Reading a minibinder interface through its substitutions

The surface this binder covers is built from strands, loops and short stretches of helix, and it mixes oily and aromatic side chains with polar and charged ones. It belongs to a bacterial target, a general stress protein containing an FMN-binding split barrel domain.

The target sequence, which may be one domain of the full protein: MSSEIIEKSSALVTRSFTGVLGTVDENGVPQLKAMIKTSATGLKEFWFCSNTSSRRVVHIQRNPNASLYFYDEKTFEGLMLTGKAEVSYDDAKRKEFWNDGMKIYYPLGCTDPDFALIKFTAVRGNYYHGLKNTDFDI

The starting design, a minibinder of 63 residues: MKKYSEAEKKKLFPYFLKMWVFFADSPKQKERSAGLKVAEAQKALDDHLKTNLGQQFAKYILR

Folding the sequences together gives this model.
């Protein structure tokens, strides 16, 4: 596994405000949604804020297979991470990500039943740059 | 943490309002956004900017 590829992938993740989360709907159709990258631990674990009533939450609870894509159009770098997603209402994590500015979206606070977290856990990646791409394990 | 000027907040505000609408993931979120008063939204931006995530938002928009 090339440390340069991991380093470049990590740098792309770090400078990205959003990523595109791919999930699978009830008909097996891929669904894509831009998500705010709330937290990332290396290339392994990512957290997003979402809503219990959202399509993403319903799809993930039925099928945990997911992908997460980051792209820099200035450098033409791309990173696809493949893995599993799960929905979480963990009190510690919700408190960690909460700020009072979010109350306009979650009126009942950090324990609002609609305040759902999505955890994405990567198992493989593909890094693209310079007309080359490299698969790697996480 | 960077403190943002009133001029910078004025630039951030329309993106902040649209950010949540664009990233809204449910009918409930769209309904809440439609009922939002300007003063509530301004306070929410101020509170958001006190967090690491809000700082990332601001850096992204003002880059």
């Amino acid at each position: 596994m090339s440390s340069e590829i991991i380093e470049k992938s990590s740098a792309l993740v770090t400078r990205s405000f959003t990523g595109v989360l791919g999930t699978v709907d009830e008909n097996g159709v891929p669904q894509l949604k831009a998500m705010i990258k709330t937290s990332a631990t290396g290339l392994k674990e990512f957290w997003f804020c979402s809503n219990t009533s959202s399509r993403r939450v319903v799809h993930i609870q039925r099928n945990p297979n997911a992908s997460l894509y980051f792209y820099d159009e200035k450098t033409f770098e791309g990173l696809m991470l493949t893995g599993k997603a799960e929905v979480s209402y963990d009190d510690a994590k919700r408190k960690e990500f909460w700020n009072d500015g979010m109350k306009i979206y979650y009126p009942l606070g950090c324990t609002d039943p609609d305040f759902a977290l999505i955890k994405f856990t990567a198992v493989r990646g593909n890094y693209y740059h310079g007309l080359k791409n490299t698969d790697f394990d996480i | 943490m960077k403190k943002y000027s009133e001029a910078e907040k004025k630039k951030l505000f329309p993106y902040f309002l649209k950010m949540w609408v664009f990233f809204a993931d449910s009918p409930k979120q769209k309904e809440r956004s439609a009922g939002l008063k300007v003063a509530e939204a301004q306070k929410a931006l101020d509170d958001h900017l006190k967090t690491n995530l809000g700082q990332q938002f601001a850096k992204y928009i003002l880059r």

All structures and binding outcomes here are computed predictions, not measurements. Each candidate is compared with the parent sequence, meaning the best design up to that point.

The first candidate carries F57W, which enlarges an aromatic side chain in the binder's fourth helix. The starting design has no reliable placement on the target, so F57 has no contacts to describe. Predicted affinity stays about the same. The variant cannot be placed with confidence either, which leaves little to learn about the larger ring.

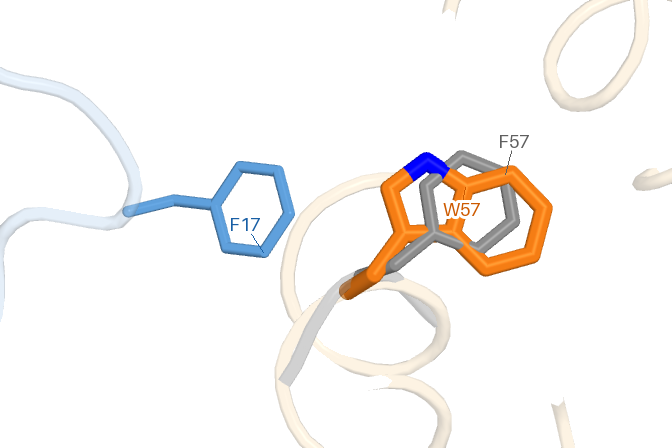
F57W beside target F17, with the old side chain in gray, the new one in orange and target residues in blue. Only one of the repeated predictions is pictured each time, with dashes for its possible hydrogen bonds; the text counts only contacts that most of the models share.

E40W trades an acid in the third helix, whose contacts are likewise unknown, for a bulky aromatic. The predicted effect is negative. The binder's placement remains uncertain, so no contact explains the decline.

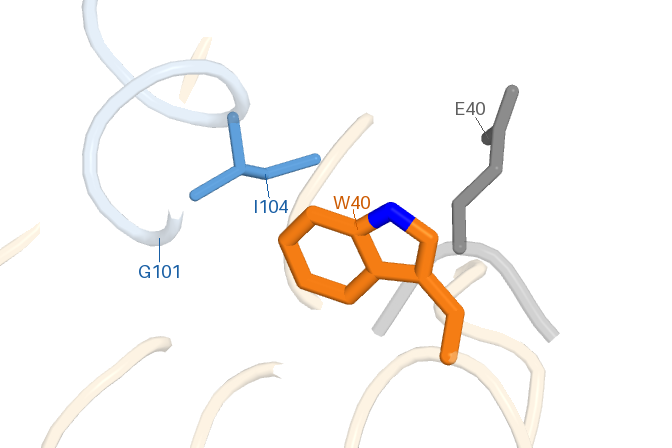
E40W with target G101 and I104.

Also in the third helix, H48T replaces a histidine with no assignable partners by a smaller threonine. Predicted affinity increases, and this becomes the parent sequence. The binder now takes a defined position, with T48 hydrogen bonding to N99 in a target loop. A short side chain bearing a hydroxyl plausibly fits against that amide better than a ring does.

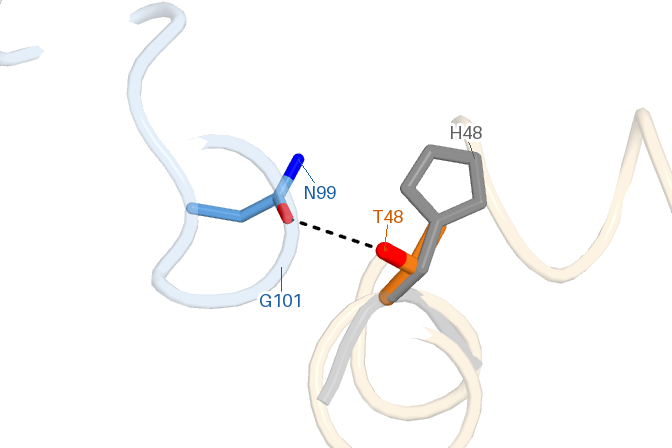
H48T with target N99 and G101.

D25E lengthens an acidic side chain in the loop after the first helix. Binder D25 rests against target K33, S54 and R55, hydrogen bonds to the R55 backbone, and forms salt bridges with R55 and R56. The predicted effect is neutral. E25 keeps the K33 contact and the R56 bridge but gives up the rest, and binder Q29 leaves target N51. Retaining a negative charge by this basic patch may matter more than its exact reach.

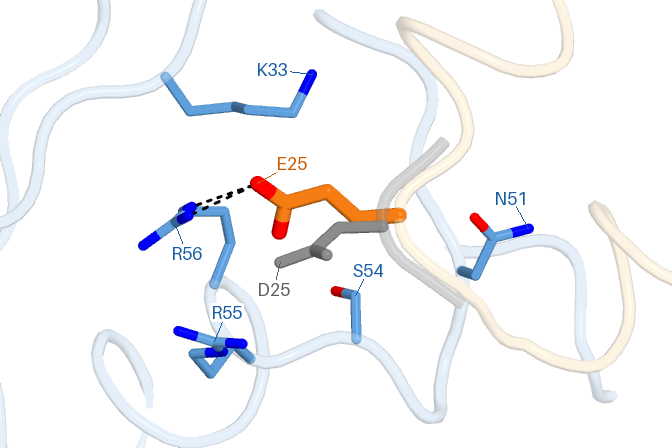
D25E among target K33, N51, S54, R55 and R56.

T48D/F57Y alters both the threonine bonded to target N99 and the phenylalanine that now lies against target F17. This candidate is expected to be a much weaker binder, and it no longer settles into a reliable position. An aspartate might be repelled by the nearby target D100, but the two substitutions cannot be judged separately.

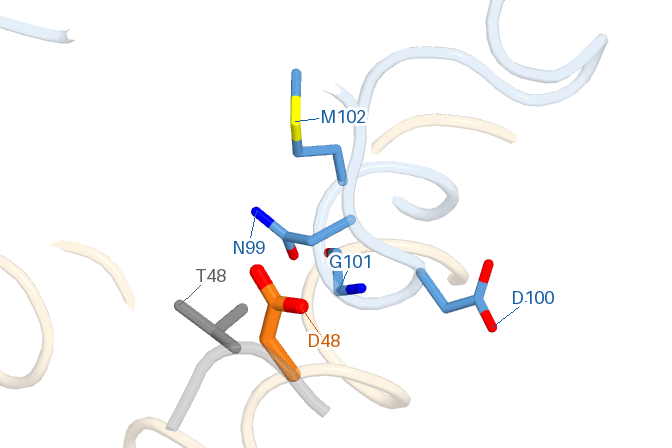
T48D laid onto the parent's pose, with target N99, D100, G101 and M102.

S26Y puts a large ring in the binder loop where serine touches target N51 and hydrogen bonds to target S53. Predicted affinity decreases sharply. With no dependable placement there are no new contacts to inspect, though a reasonable inference is that tyrosine is too big for this spot.

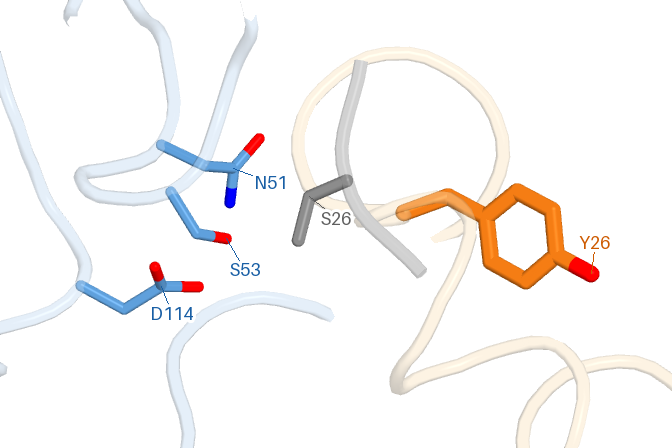
S26Y laid onto the parent's pose, with target N51, S53 and D114.

S26T adds just a methyl group to the same serine beside target N51 and S53. Predicted binding is essentially unchanged. T26 still touches N51 but lacks the bond to S53. Elsewhere, binder W20 gains contacts with target G101, I104 and Y105, while binder F22, Q29 and R32 lose some of theirs. The S53 bond appears dispensable, or at least replaceable.

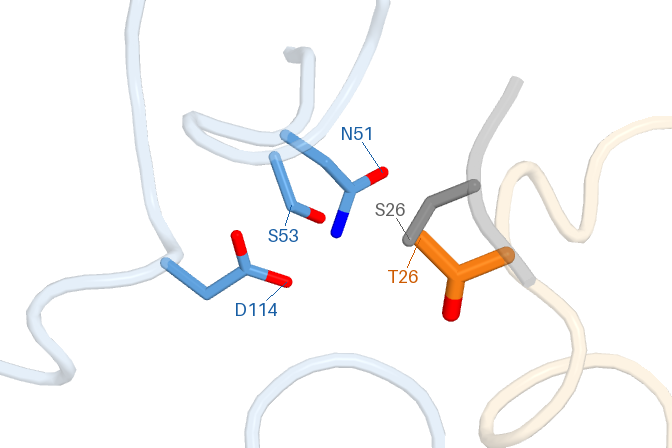
S26T with target N51, S53 and D114.

In the first helix, F23Y adds a hydroxyl to a ring that lies across the target strand residues T18, A34, M35 and I36. The candidate is predicted to bind about as tightly as its parent. Y23 keeps all of these but M35 and makes a backbone hydrogen bond to target K33. The shared aromatic ring probably does most of the work.

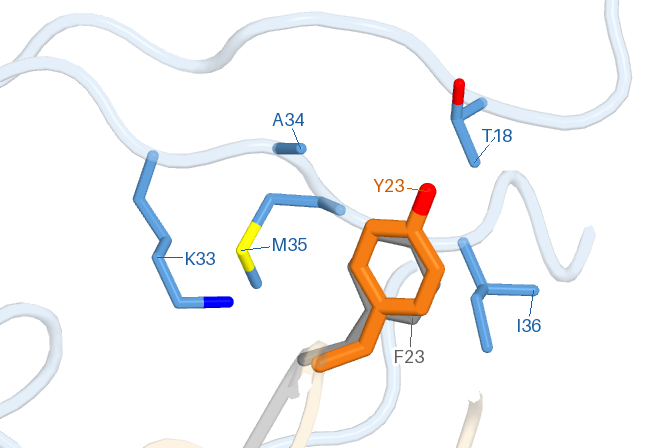
F23Y against target T18, K33, A34, M35 and I36.

D47E extends a third-helix acid that touches target D100. There is no clear change in predicted affinity. E47 also touches D100, with the negative charges close together, so the substitution leaves one acid facing another.

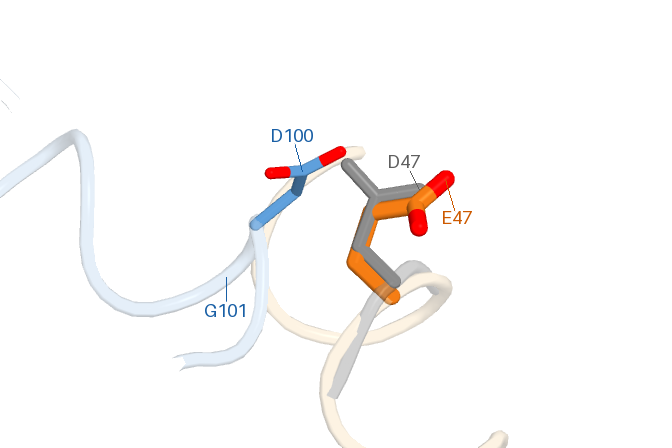
D47E with target D100 and G101.

L17M swaps one hydrophobic side chain for another at a first-helix position with no consistent target contact. The predicted effect is negligible. Methionine finds no lasting partner either, which likely explains the indifference.

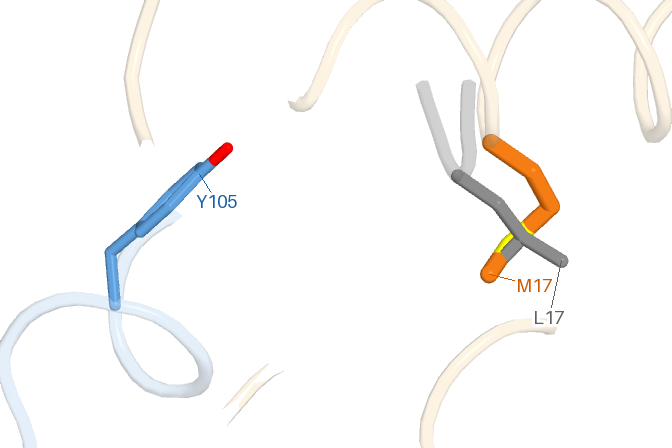
L17M with target Y105.

S26D/A34K puts an acid in place of the serine next to target N51 and S53, and a lysine in place of a second-helix alanine that has no regular partner. Predicted affinity holds level. D26 hydrogen bonds to both N51 and S53 but sits near the like charge of target D114. Binder K34 stays unengaged, and binder R32 stops packing against target Y105. Gains and costs may cancel here.

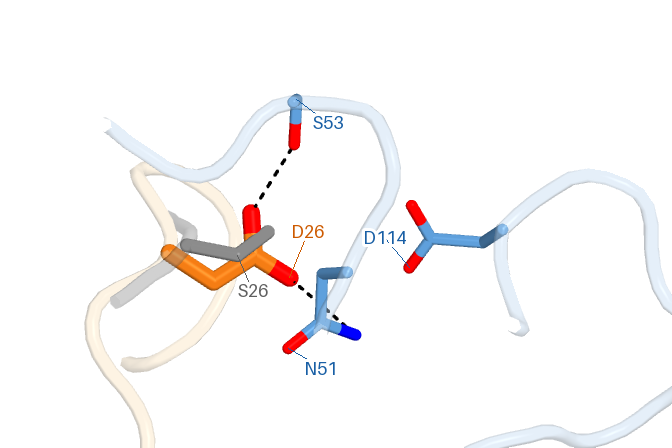
S26D with target N51, S53 and D114.

W20L/L53M changes two hydrophobic contacts. Binder W20, in the first helix, leans on target Y105, while binder L53, in the fourth, meets target F17 and I36. This candidate is predicted to bind far more tightly, and both substitutions join H48T in the parent sequence.

L20 still touches Y105 and now forms a backbone hydrogen bond to it, while M53 keeps the partners leucine had. Binder A24 gains packing and a backbone bond with Y105, and binder Q29 exchanges packing for a hydrogen bond at target N51. Binder F22 loses its bond to target K33, and binder S26 its packing with N51. The smaller leucine may let the main chain approach Y105, and flexible methionine may fit its oily neighbors better, but neither substitution is tested alone.

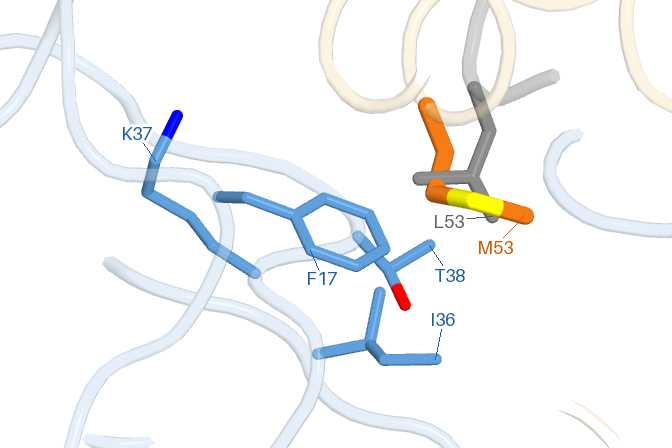
L53M with target F17, I36, K37 and T38.

F23R introduces a long, positively charged side chain where phenylalanine covers target T18, A34, M35 and I36. The predicted effect is strongly negative. R23 touches target I36, M102 and Y105, and binder F22 takes up contacts with T18, A34 and I36. Meanwhile Y105 loses its packing with binder L20 and its bond to binder A24. A charge seems poorly suited to this largely nonpolar patch, and the disturbance spreads to its neighbors.

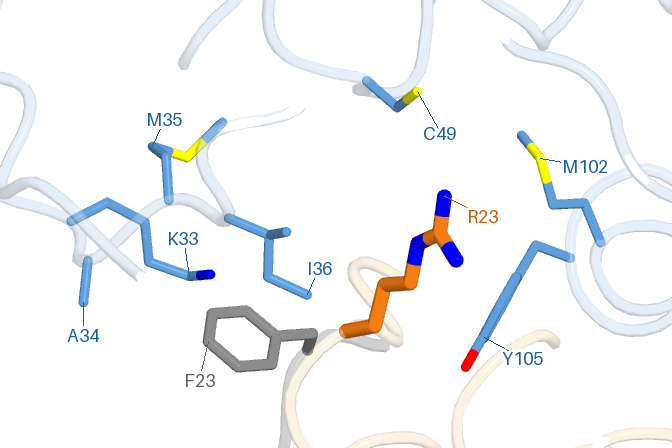
F23R with nearby target residues, including A34, M35, I36, M102 and Y105.

F57W returns, this time in a parent where F57 sits against target F17. Predicted affinity decreases steeply. W57 still reaches F17, but binder Y60 no longer does, and binder M19 leaves target I36. Binder L20 shifts its packing from target Y105 to I104. The larger ring probably unsettles the surrounding fit. Its neutral result in the starting design may simply mean that there was no defined interface to disturb.

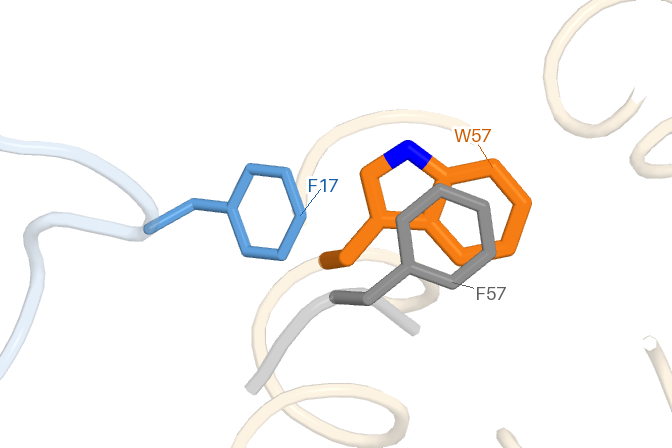
F57W next to target F17.

F23H places a smaller, more polar ring at the position that covers target T18, A34, M35 and I36. The result is expected to be a far weaker binder, and its position on the target becomes uncertain. Taken with tyrosine and arginine, histidine suggests that this site needs a broad hydrophobic ring face, and that aromatic character alone is not enough.

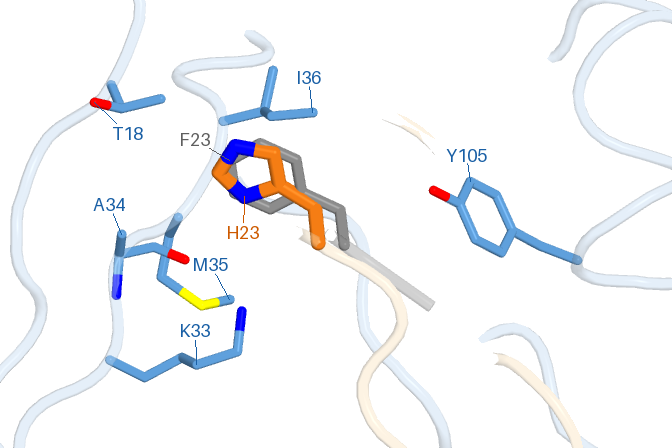
F23H with target T18, K33, A34, M35, I36 and Y105.

In the second helix, S33V replaces a serine that only grazes target I104 and Y105. The predicted effect is positive, and the substitution is carried forward. V33 packs against Y105, whose ring likely suits a nonpolar neighbor better than a hydroxyl. Other contacts rearrange as well. Binder F22 takes over target A34 from F23, binder D25 and Q29 gain contacts with target N51, and binder L20 and A24 give up their packing with Y105.

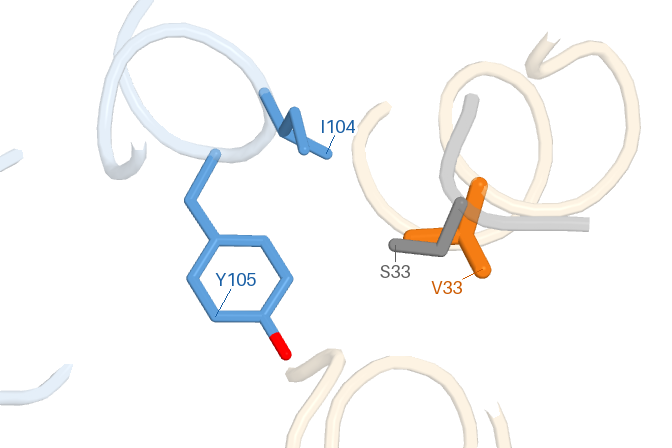
S33V with target I104 and Y105.

T51S removes a methyl group from a residue that touches target N99 from the loop between the binder's third and fourth helices. Predicted affinity increases, making this the new parent sequence. S51 keeps the contact and adds a hydrogen bond to N99, while binder A44 comes against target I104. Without the methyl, the hydroxyl may be freer to turn toward the amide.

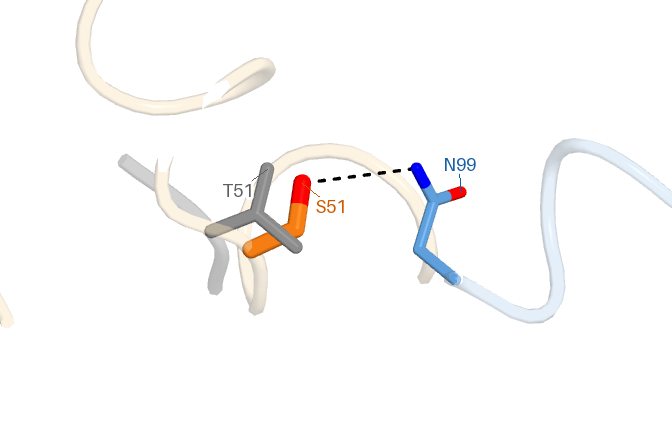
T51S beside target N99.

F23Y is tried again in this parent, where the phenylalanine contacts target M35 and I36. The candidate is expected to be neither a stronger nor a weaker binder. Y23 touches target K33, A34 and I36 and hydrogen bonds to the A34 backbone. Binder F22 gains contacts with target K33, and binder D25 with target S54. However, target Y105 loses its bond to binder A24 and its contact with binder V33, which may offset those gains.

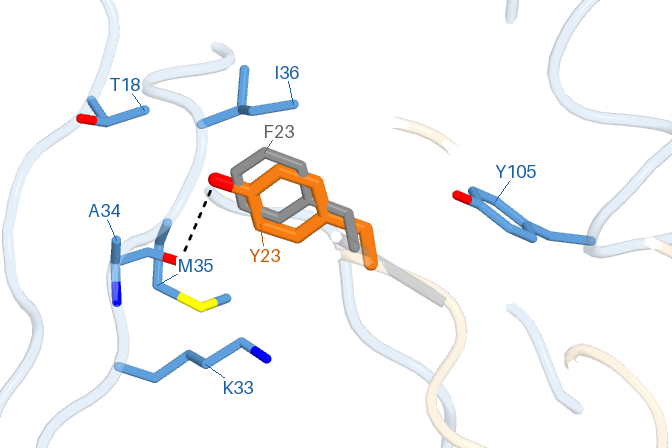
F23Y with target T18, K33, A34, M35, I36 and Y105.

K2R/G35K changes a lysine near the binder's N terminus and a glycine in its second helix, neither in sustained contact with the target. Predicted affinity is about the same. The new side chains do not engage the target either, so the added positive charge apparently has little to act on.

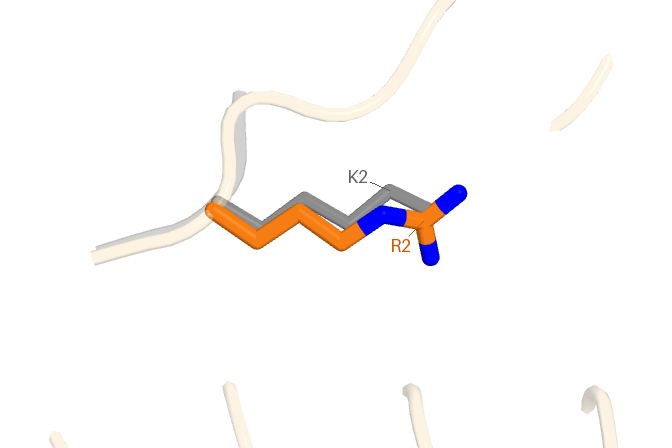
K2R, with no target residue close enough to be drawn.

The best design overall carries W20L/S33V/H48T/T51S/L53M. It is predicted to bind far more tightly than the starting design, and its interface is modelled with confidence.

Its sequence: MKKYSEAEKKKLFPYFLKMLVFFADSPKQKERVAGLKVAEAQKALDDTLKSNMGQQFAKYILR

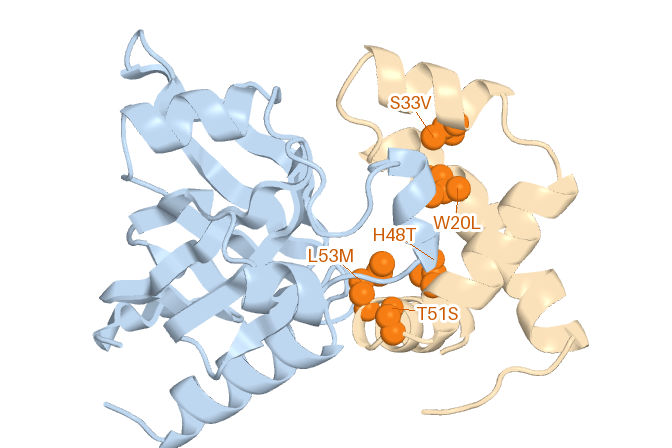
The whole final complex, with the target in pale blue, the binder in pale orange and the side chains that differ from the start as orange spheres.

The predictions favor a binder that covers two hydrophobic areas of this target. At the first, formed by target F17, A34, M35 and I36, the binder supplies M19, F22, F23, M53, F57 and Y60. Position 23 does best with phenylalanine or tyrosine, and position 57 prefers phenylalanine to tryptophan once the interface is established. At the second, around target I104 and Y105, the favored design uses modest aliphatic side chains at binder L20, V33, L36 and A44. The backbone at binder positions 20 and 24 hydrogen bonds to Y105, and binder Q29 and R32 bond to the target's main chain there.

Around these areas, the predictions favor compact polar residues: threonine at binder position 48 and serine at 51 for target N99, an acid at 25 facing target R56, and a small side chain at 26. They argue against arginine or histidine at 23, tyrosine at 26, tryptophan at 57 and the pair T48D/F57Y, as well as tryptophan at 40, although that is tested only in the starting design. Substitutions at positions that do not engage the target offer little predicted benefit.